The binder covers a largely helical surface of a DUF5069 domain-containing protein from Verrucomicrobiota, where nonpolar side chains lie among charged and polar ones and loops border the helices. It is a minibinder of 71 residues. Everything said here about binding, structures and outcomes alike, is computed rather than measured.

Target sequence: MPRVAGLRSPYDKSVGGLHHLGRMLDKIRLMQSGALPEHYHRNYGLSIGLDGQLCGFLGVAFADVAAQVAAGRADGDVAEWIFTTGLRPNRMQTLVWNEHSRKIGWNDRVAAFNAKVKTEPGWEHLTAITSFDLIEQSEEREPPAMKA

Starting binder sequence: SSVFPDAERMSAEDLRAVIAGLKTTPLDELKKLFKWFIYFNPNEPPTDESVRATKDEALRLAEAILAAKEA

Backbone model:
């Protein structure tokens, strides 16, 4: 499936040094403008999914983050609101989230959800296990670089 | 189950930050943090005892890996 313009990879860490935060803000903008494709809607703010887990880690509600975005705030301003309202992760907490998040869907309760998605029409060719890699594969990005 | 799934990929600087954080973070705060690992390693809800055991194992692993990198 083709990439969605304005939707960053979940591996992007440009906002707050945290995986998925930039992508989550992009999804909120796309949803609020009516540009988020229908097949993304089931995961939008889903409590067990990437949005829900990131918001749980940061101690904020997804709806409140969405309200900050609706106010027209840029990434840095939304992130600062999150970090002052909820958790400002220290270096250890950031490393923990980044390593945890890239493995979501491996040997956990999300695995069954991802397996079910791969049985749906148009999705049967996907082979990735984790949510991050499944997203990359479905959006036709190369896997994370295998550095020499 | 491991608290630091890819500690071998971490730099010495990151390992030092994790070690310091584990040593200085109160148990009740570690319990909140560790639920993310336990949550995705099903069937082990956190208790004070399991969080303490996880902390000790993570420290032992991180310190061993750091020592190997600096050898």
């Amino acid at each position: 499936m083709p990439r969605v313009a304005g939707l960053r990879s979940p591996y992007d860490k440009s906002v707050g040094g945290l995986h998925h935060l930039g992508r989550m803000l992009d999804k909120i903008r796309l949803m609020q403008s009516g540009a988020l494709p229908e097949h993304y809607h089931r995961n939008y703010g889903l409590s067990i999914g990437l949005d829900g887990q990131l918001c749980g880690f940061l101690g904020v509600a997804f709806a409140d983050v969405a309200a900050q975005v609706a106010a027209g705030r840029a990434d840095g301003d939304v992130a600062e609101w999150i970090f002052t309202t909820g958790l400002r992760p220290n270096r250890m907490q950031t490393l923990v989230w980044n390593e945890h998040s890239r493995k979501i869907g491996w040997n956990d309760r999300v695995a069954a959800f991802n397996a079910k998605v791969k049985t749906e029409p148009g999705w049967e060719h996907l082979t990735a296990i984790t949510s991050f890699d499944l997203i990359e594969q479905s959006e036709e990005r190369e896997p994370p670089a295998m550095k020499a | 189950s491991s608290v630091f799934p890819d500690a071998e990929r971490m730099s010495a600087e990151d390992l030092r930050a994790v070690i310091a954080g584990l040593k200085t973070t109160p148990l009740d705060e570690l319990k909140k943090l560790f639920k993310w690992f336990i949550y995705f390693n099903p069937n082990e809800p956190p208790t004070d005892e399991s969080v303490r055991a996880t902390k000790d194992e993570a420290l032992r692993l991180a310190e061993a890996i750091l020592a190997a990198k600096e050898a």

Each variant is made from the running best and compared with it, beginning with the starting design.

Binder L22, in the first helix, rests against target M92. How does L22Y alter the way the binder recognises the target?

Prediction: Recognition is about unchanged, and the starting design remains the running best. The tyrosine only grazes target M92 and V96, while other contacts are both gained and lost. The larger ring seems to be tolerated without adding useful packing.

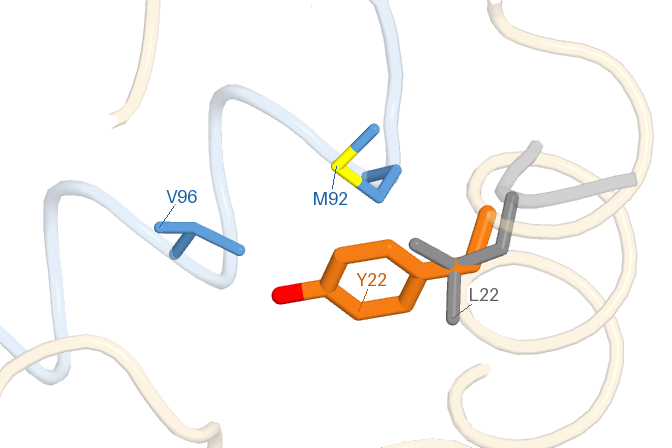
L22Y near target M92 and V96, with the old side chain gray, the new one orange and the target's residues blue. Each close-up shows one of several predicted models, with close polar atoms joined by dashes; the description keeps to bonds found in a majority of the models.

Binder F40, in the second helix, lies against target Q53, H100 and D108. Briefly: F40V and binding?

Prediction: It impairs binding. The variant cannot be placed reliably on the target, so its contacts are unknown. Valine may be too short to fill the space that the ring occupies.

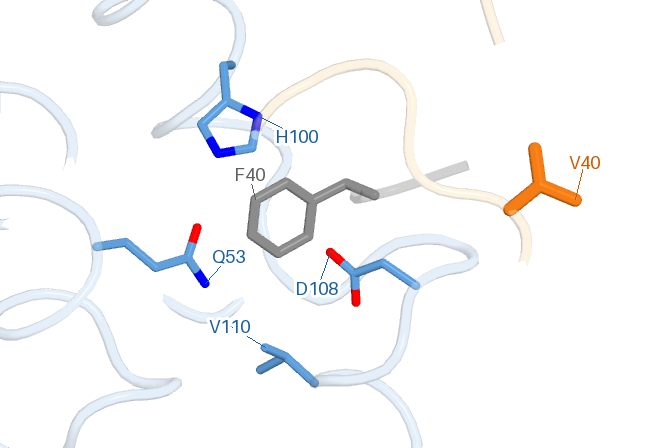
F40V laid onto the earlier design's pose, with target Q53, H100, D108 and V110.

Binder E13 forms a salt bridge with target R91, while binder F40 meets the patch around target H100. Should E13D/F40I be considered a gain-of-binding variant?

Prediction: No, the effect on binding is roughly neutral, and neither replacement is kept. The bound arrangement is uncertain. Isoleucine might stand in for the ring better than the smaller valine does, but its effect cannot be separated from that of the shortened acid.

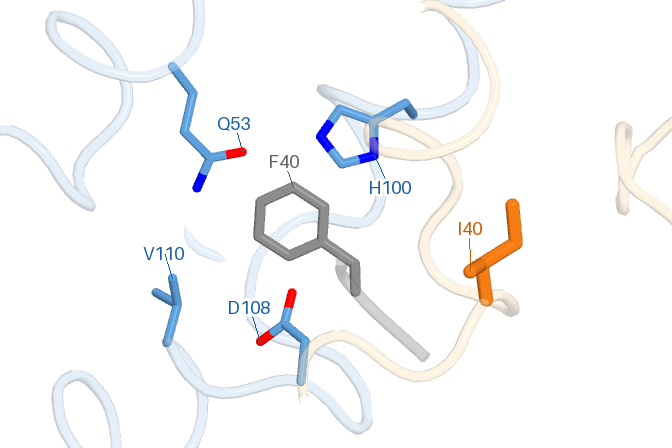
F40I laid onto the earlier design's pose, with target Q53, H100, D108 and V110.

Binder L22 touches target M92, and binder W36 lies across target Q53, G56 and F57. Should L22K/W36R be considered a downgrade from the running best?

Prediction: Yes, a downgrade, with no dependable bound structure. Both replacements put a positive charge where a hydrophobic side chain meets the target, which plausibly costs packing. Either or both could be responsible.

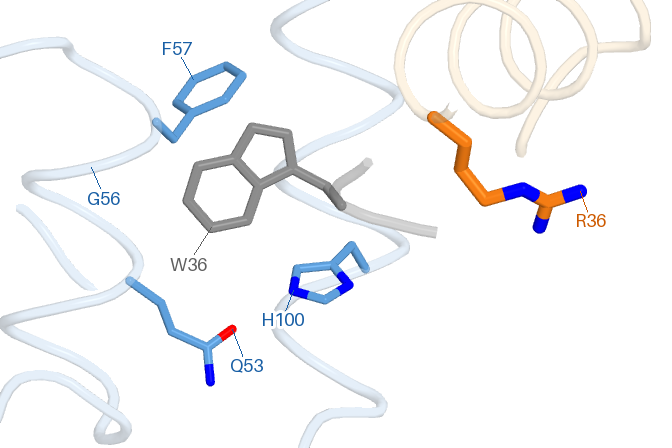
W36R laid onto the earlier design's pose, with target Q53, G56, F57 and H100.

Binder P42, at the end of the second helix, makes no lasting contact with the target. Could P42T cost the binder some of its grip?

Prediction: No, the grip tightens greatly, and this variant becomes the running best. The threonine has no consistent target contact either. Elsewhere, binder F4, F34 and W36 gain contacts with target L95, V96 and I48, respectively, and binder R9 no longer sits near the like charge of target R102. Binder L22 eases off target M92, and binder W36 leaves target G56. Proline restricts the backbone and lacks an amide hydrogen, so replacing it may let the helix end settle into a better fit.

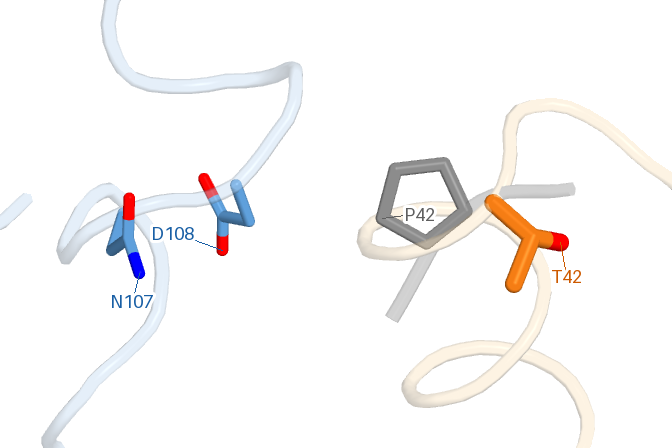
P42T, shown with target N107 and D108.

In the running best, which now carries T42, binder F37 leans on target K103, and binder N43 touches and hydrogen-bonds to target R109. How does F37R/N43I alter recognition of the target?

Prediction: Recognition worsens. The arginine lies against target H100, hydrogen-bonds to its side chain and backbone, and forms a salt bridge with target D108. The isoleucine still touches target R109 but loses the hydrogen bond. The new polar contacts may not repay that loss and the cost of stripping water from a charge, though neither replacement is tested alone.

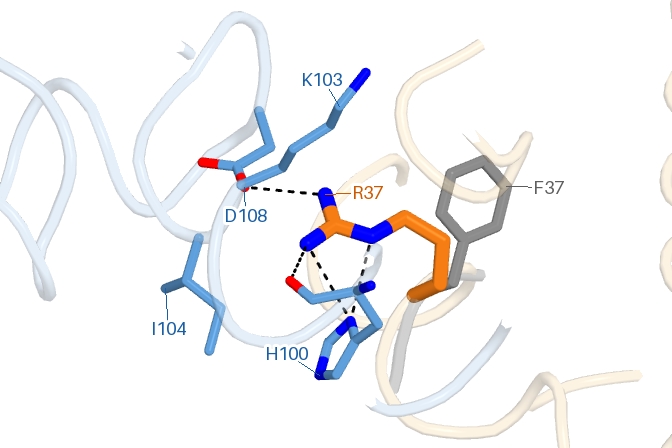
F37R among target H100, K103, I104 and D108.

Binder G21, in the first helix, only brushes target M92. In short, what does G21E do to binding?

Prediction: It impairs binding severely, and no reliable pose emerges. Glycine may leave room for a close approach to the methionine that a long, charged side chain prevents.

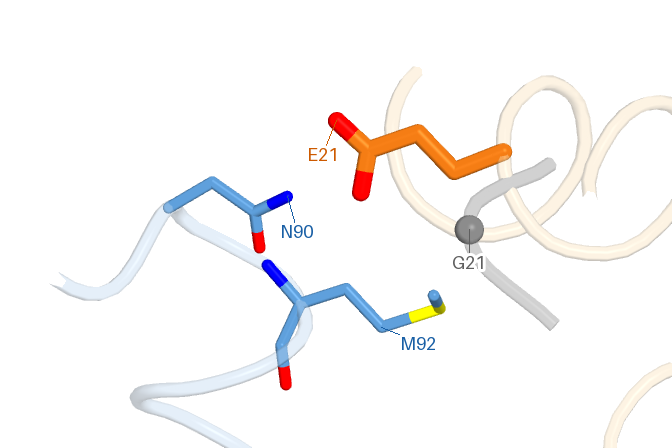
G21E beside target N90 and M92.

Binder F4, in the opening loop, covers target L95, V96 and E99, while binder N41 skims target K103, N107 and D108. Does F4I/N41Y count as a gain-of-binding variant?

Prediction: No, it loses a great deal of binding. The isoleucine retains only target V96, and the tyrosine presses against target H100 and D108, hydrogen-bonding to both. The opening loop picks up other contacts, but binder L33 and F34 lose target V96, and binder W36 loses target I48. This suggests a shift that sacrifices nonpolar packing, which either replacement could cause.

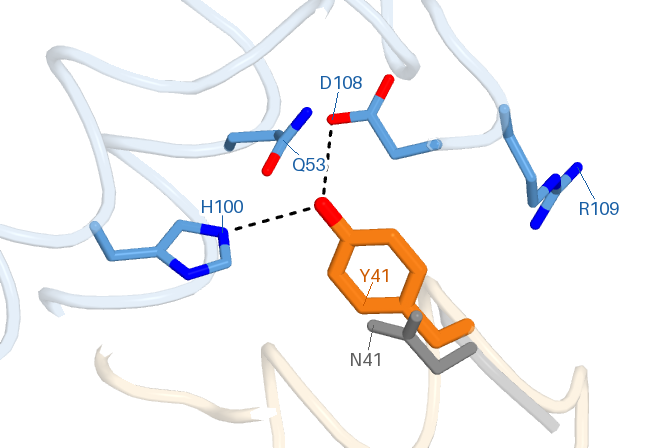
N41Y with target Q53, H100, D108 and R109, the old binder laid onto the new pose.

Binder W36 sits against target I48 and Q53. We would like to know whether W36A is a downgrade from the running best.

Prediction: Yes, a large downgrade. The alanine touches target H100 in place of those two partners. A methyl group probably cannot substitute for the reach and broad surface of the indole ring.

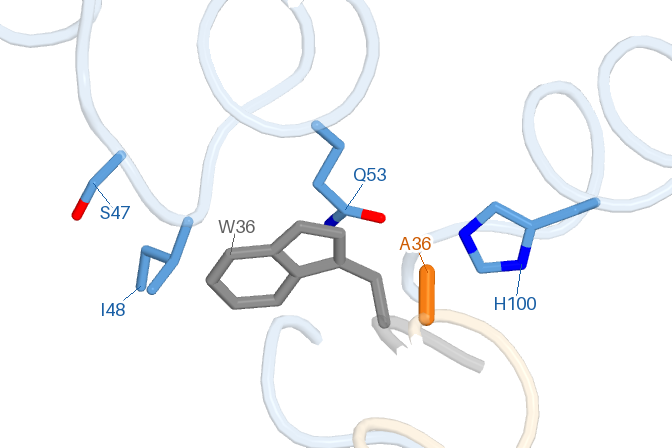
W36A with target S47, I48, Q53 and H100.

Binder R9 has no persistent partner on the target, and binder A17 rests on target R91. Could R9Y/A17R weaken the binder's grip?

Prediction: Yes, the grip loosens sharply, leaving no trustworthy pose. An arginine at position 17 would bring a bulky positive group up to target R91, so repulsion or crowding is plausible, although the tyrosine may contribute too.

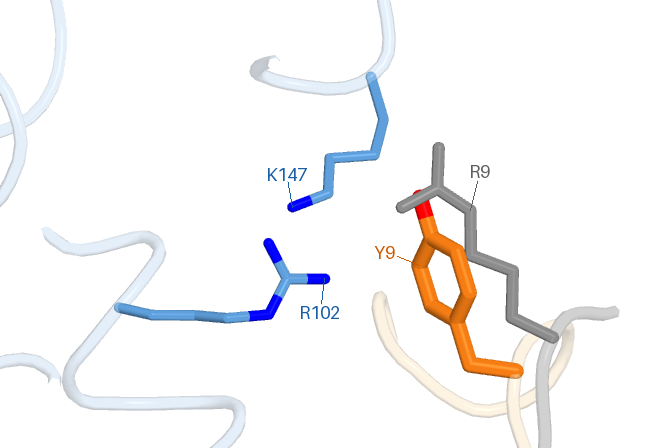
R9Y laid onto the earlier design's pose, with target R102 and K147.

Binder F37 contacts target K103. How does F37V change the way the binder recognises the target?

Prediction: Recognition is essentially unchanged, and the phenylalanine stays. The valine meets target H100, as binder W36 now also does. An aromatic ring appears dispensable at position 37, perhaps because these contacts compensate.

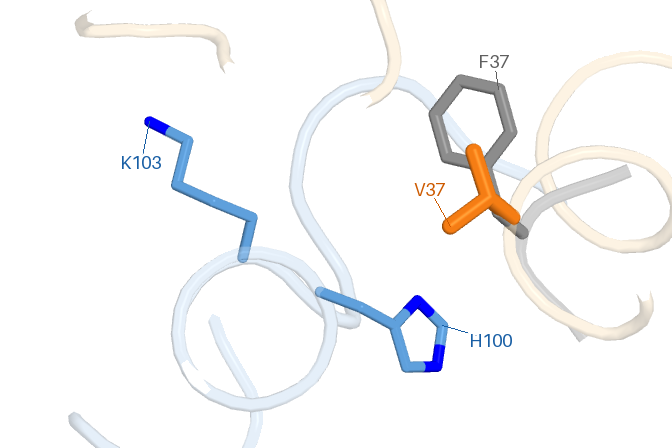
F37V near target H100 and K103.

Binder D14 forms a salt bridge with target R91 and touches target L95. Binder F40 now nestles among target Q53, H100, I104, D108, R109 and V110, its backbone hydrogen-bonded to that of R109. Briefly: D14Y/F40R and binding?

Prediction: The pair impairs binding badly, and the binder's placement is uncertain. One replacement removes the charge that pairs with target R91, and the other adds a charge where a ring is closely packed. Either could explain the drop.

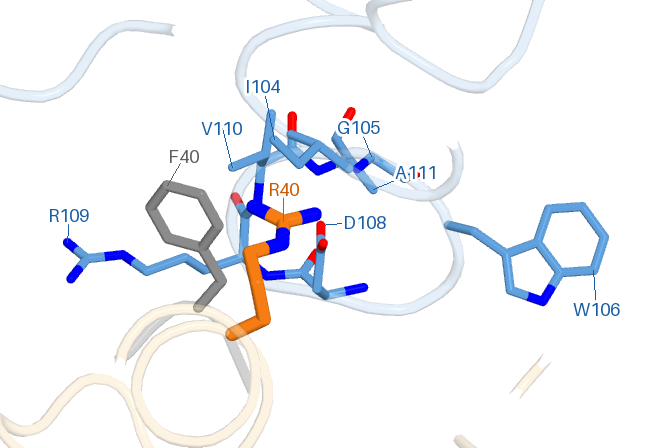
F40R laid onto the earlier design's pose, with target residues I104 through A111.

Binder L22 makes only glancing contact with target M92 in the running best. Should L22E be considered a gain-of-binding variant?

Prediction: No, binding falls steeply, with no credible pose to inspect. So faint a contact hardly explains the loss. Since tyrosine is tolerated in the starting design and the variant containing lysine fares worse, charge here may disturb either the approach to target M92 or the binder's own fold.

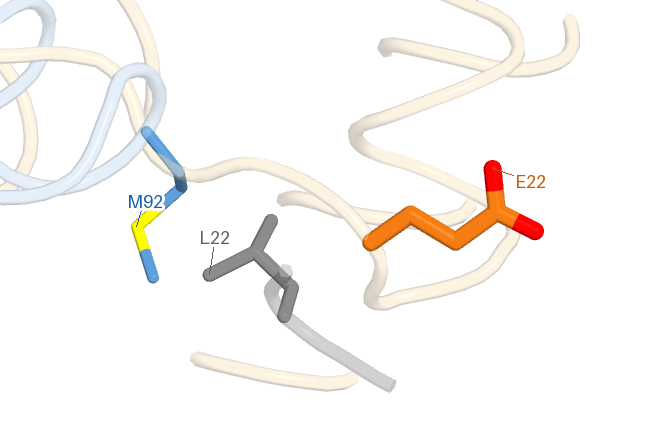
L22E laid onto the earlier design's pose, with target M92.

Binder F4 lies over target L95, V96 and E99, and binder M10 scarcely reaches target L95. Is F4L/M10F a downgrade from the running best?

Prediction: No, an upgrade, and both replacements join T42 in the new running best. The leucine holds target V96 and E99, while the new phenylalanine covers target L95 and E99. Binder L22 and T25 settle against target M92, and T25 hydrogen-bonds to target N90. The two loop residues may share this helix face more effectively, but neither can be credited alone.

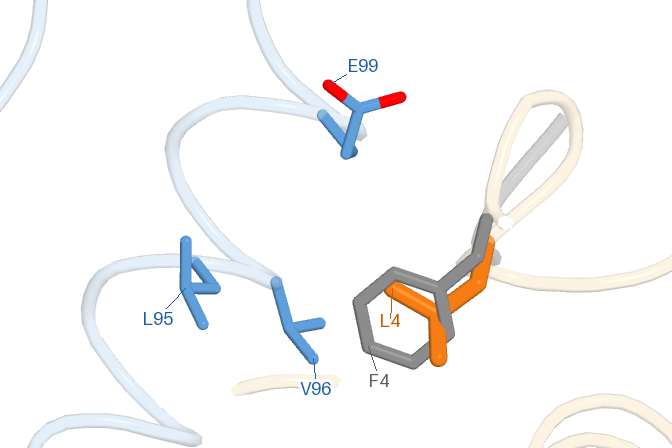
F4L against target L95, V96 and E99.

Binder W36 still spans target I48 and Q53. Could W36L cost the binder some of its grip on the target?

Prediction: Yes, much of the grip goes. Leucine keeps target Q53 but misses I48, and binder V3, L22 and T25 lose contacts with target V96, M92 and N90, respectively. Taken with the alanine variant, this suggests that being nonpolar is not enough here and that tryptophan's size and shape help seat the binder.

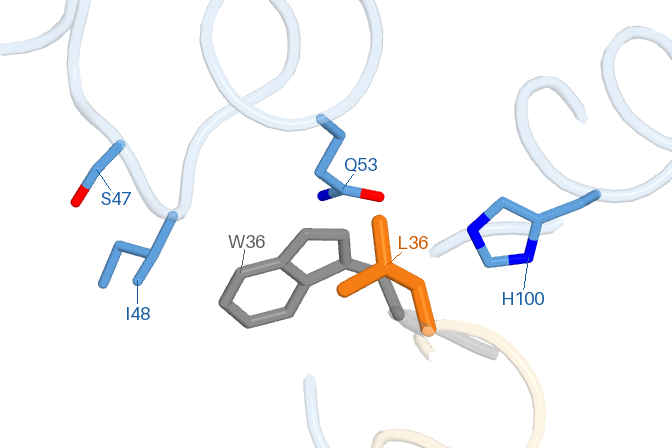
W36L with target S47, I48, Q53 and H100.

Binder D14 pairs with target R91 and lies against target L95. How does D14S affect recognition?

Prediction: Recognition worsens greatly, and no well-defined complex results. Serine is small and polar but cannot form a salt bridge. This single replacement points to the negative charge as important, in keeping with the earlier variant carrying tyrosine here.

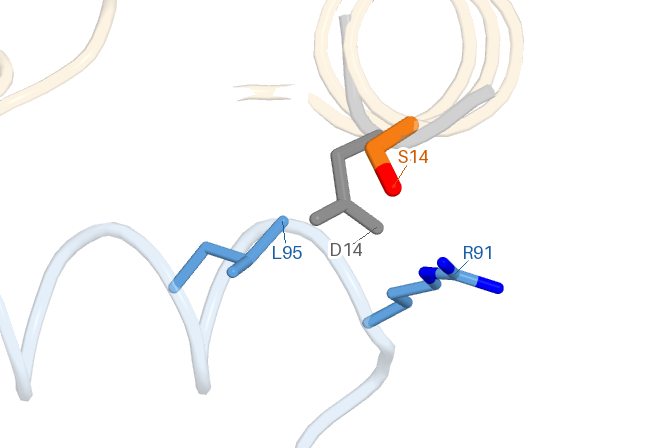
D14S laid onto the earlier design's pose, with target R91 and L95.

Binder V18, in the first helix, fits against target M92 and L95. Is V18T a gain-of-binding variant?

Prediction: No, it loses binding heavily, and its pose is unresolved. Threonine has nearly the shape of valine, with a hydroxyl in place of a methyl. The likely penalty is burying that polar group against two nonpolar side chains.

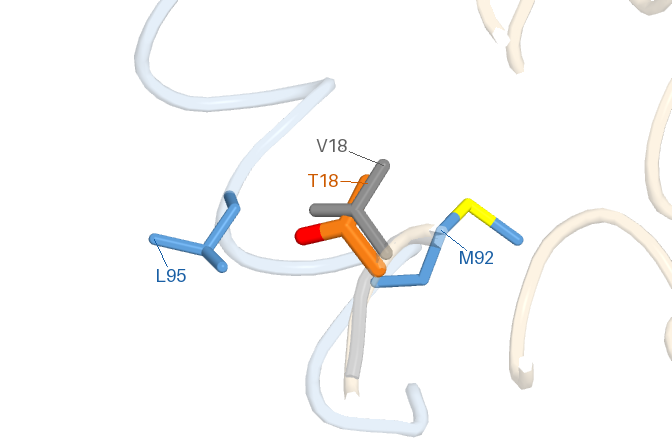
V18T laid onto the earlier design's pose, with target M92 and L95.

Binder K32, in the second helix, lightly touches target G56, F57 and G59. Should K32R be regarded as a downgrade from the running best?

Prediction: No, essentially a lateral move, and the lysine stays. The arginine hydrogen-bonds to the backbone of target F57. That bond may merely replace one with water, bringing little net gain.

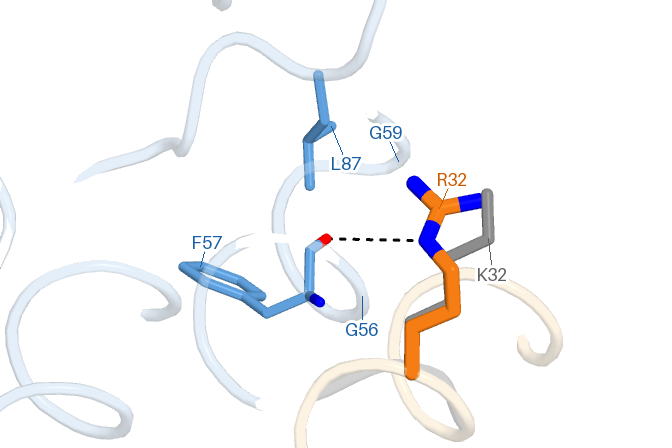
K32R with target G56, F57, G59 and L87.

The best design overall carries F4L/M10F/P42T. It is predicted to bind far better than the starting design, and its interface is modelled with confidence.

Final sequence: SSVLPDAERFSAEDLRAVIAGLKTTPLDELKKLFKWFIYFNTNEPPTDESVRATKDEALRLAEAILAAKEA

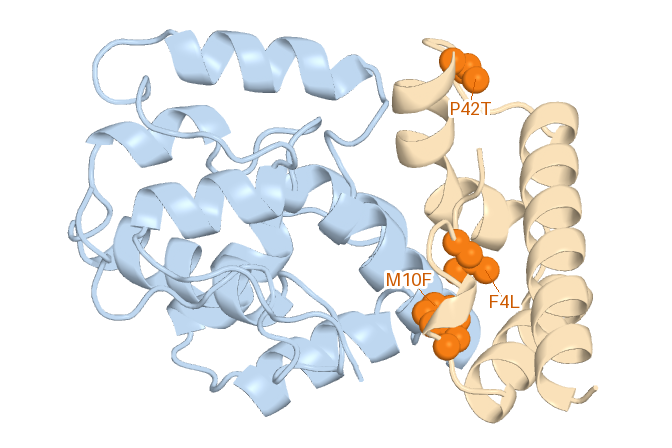
The whole final complex, with the target pale blue, the binder pale orange and the side chains of F4L/M10F/P42T as orange spheres.

The predictions favor a binder that covers target M92, L95 and V96 with nonpolar side chains. Binder V18 and the combination of L4 and F10 serve here, alongside L22 and the untested V3, L33 and F34. Next to that strip, they favor an acid at binder position 14 to pair with target R91. In the second helix, they favor tryptophan at 36, reaching target I48 and Q53, and a sizeable hydrophobic residue at 40 for the patch around target H100, I104 and V110. Threonine is strongly preferred to proline at 42, apparently through an indirect effect, while valine at 37 and arginine at 32 make little difference.

The predictions disfavor glutamate at binder position 21 or 22, a hydroxyl at 18, loss of the acid at 14, a small substitute for W36 and valine at 40. Arginine at 17, 36, 37 or 40 is also suspect, though each appears only alongside another replacement. Extra hydrogen bonds do not by themselves improve modelled binding, so the nonpolar packing and the salt bridge to target R91 are the features to preserve first.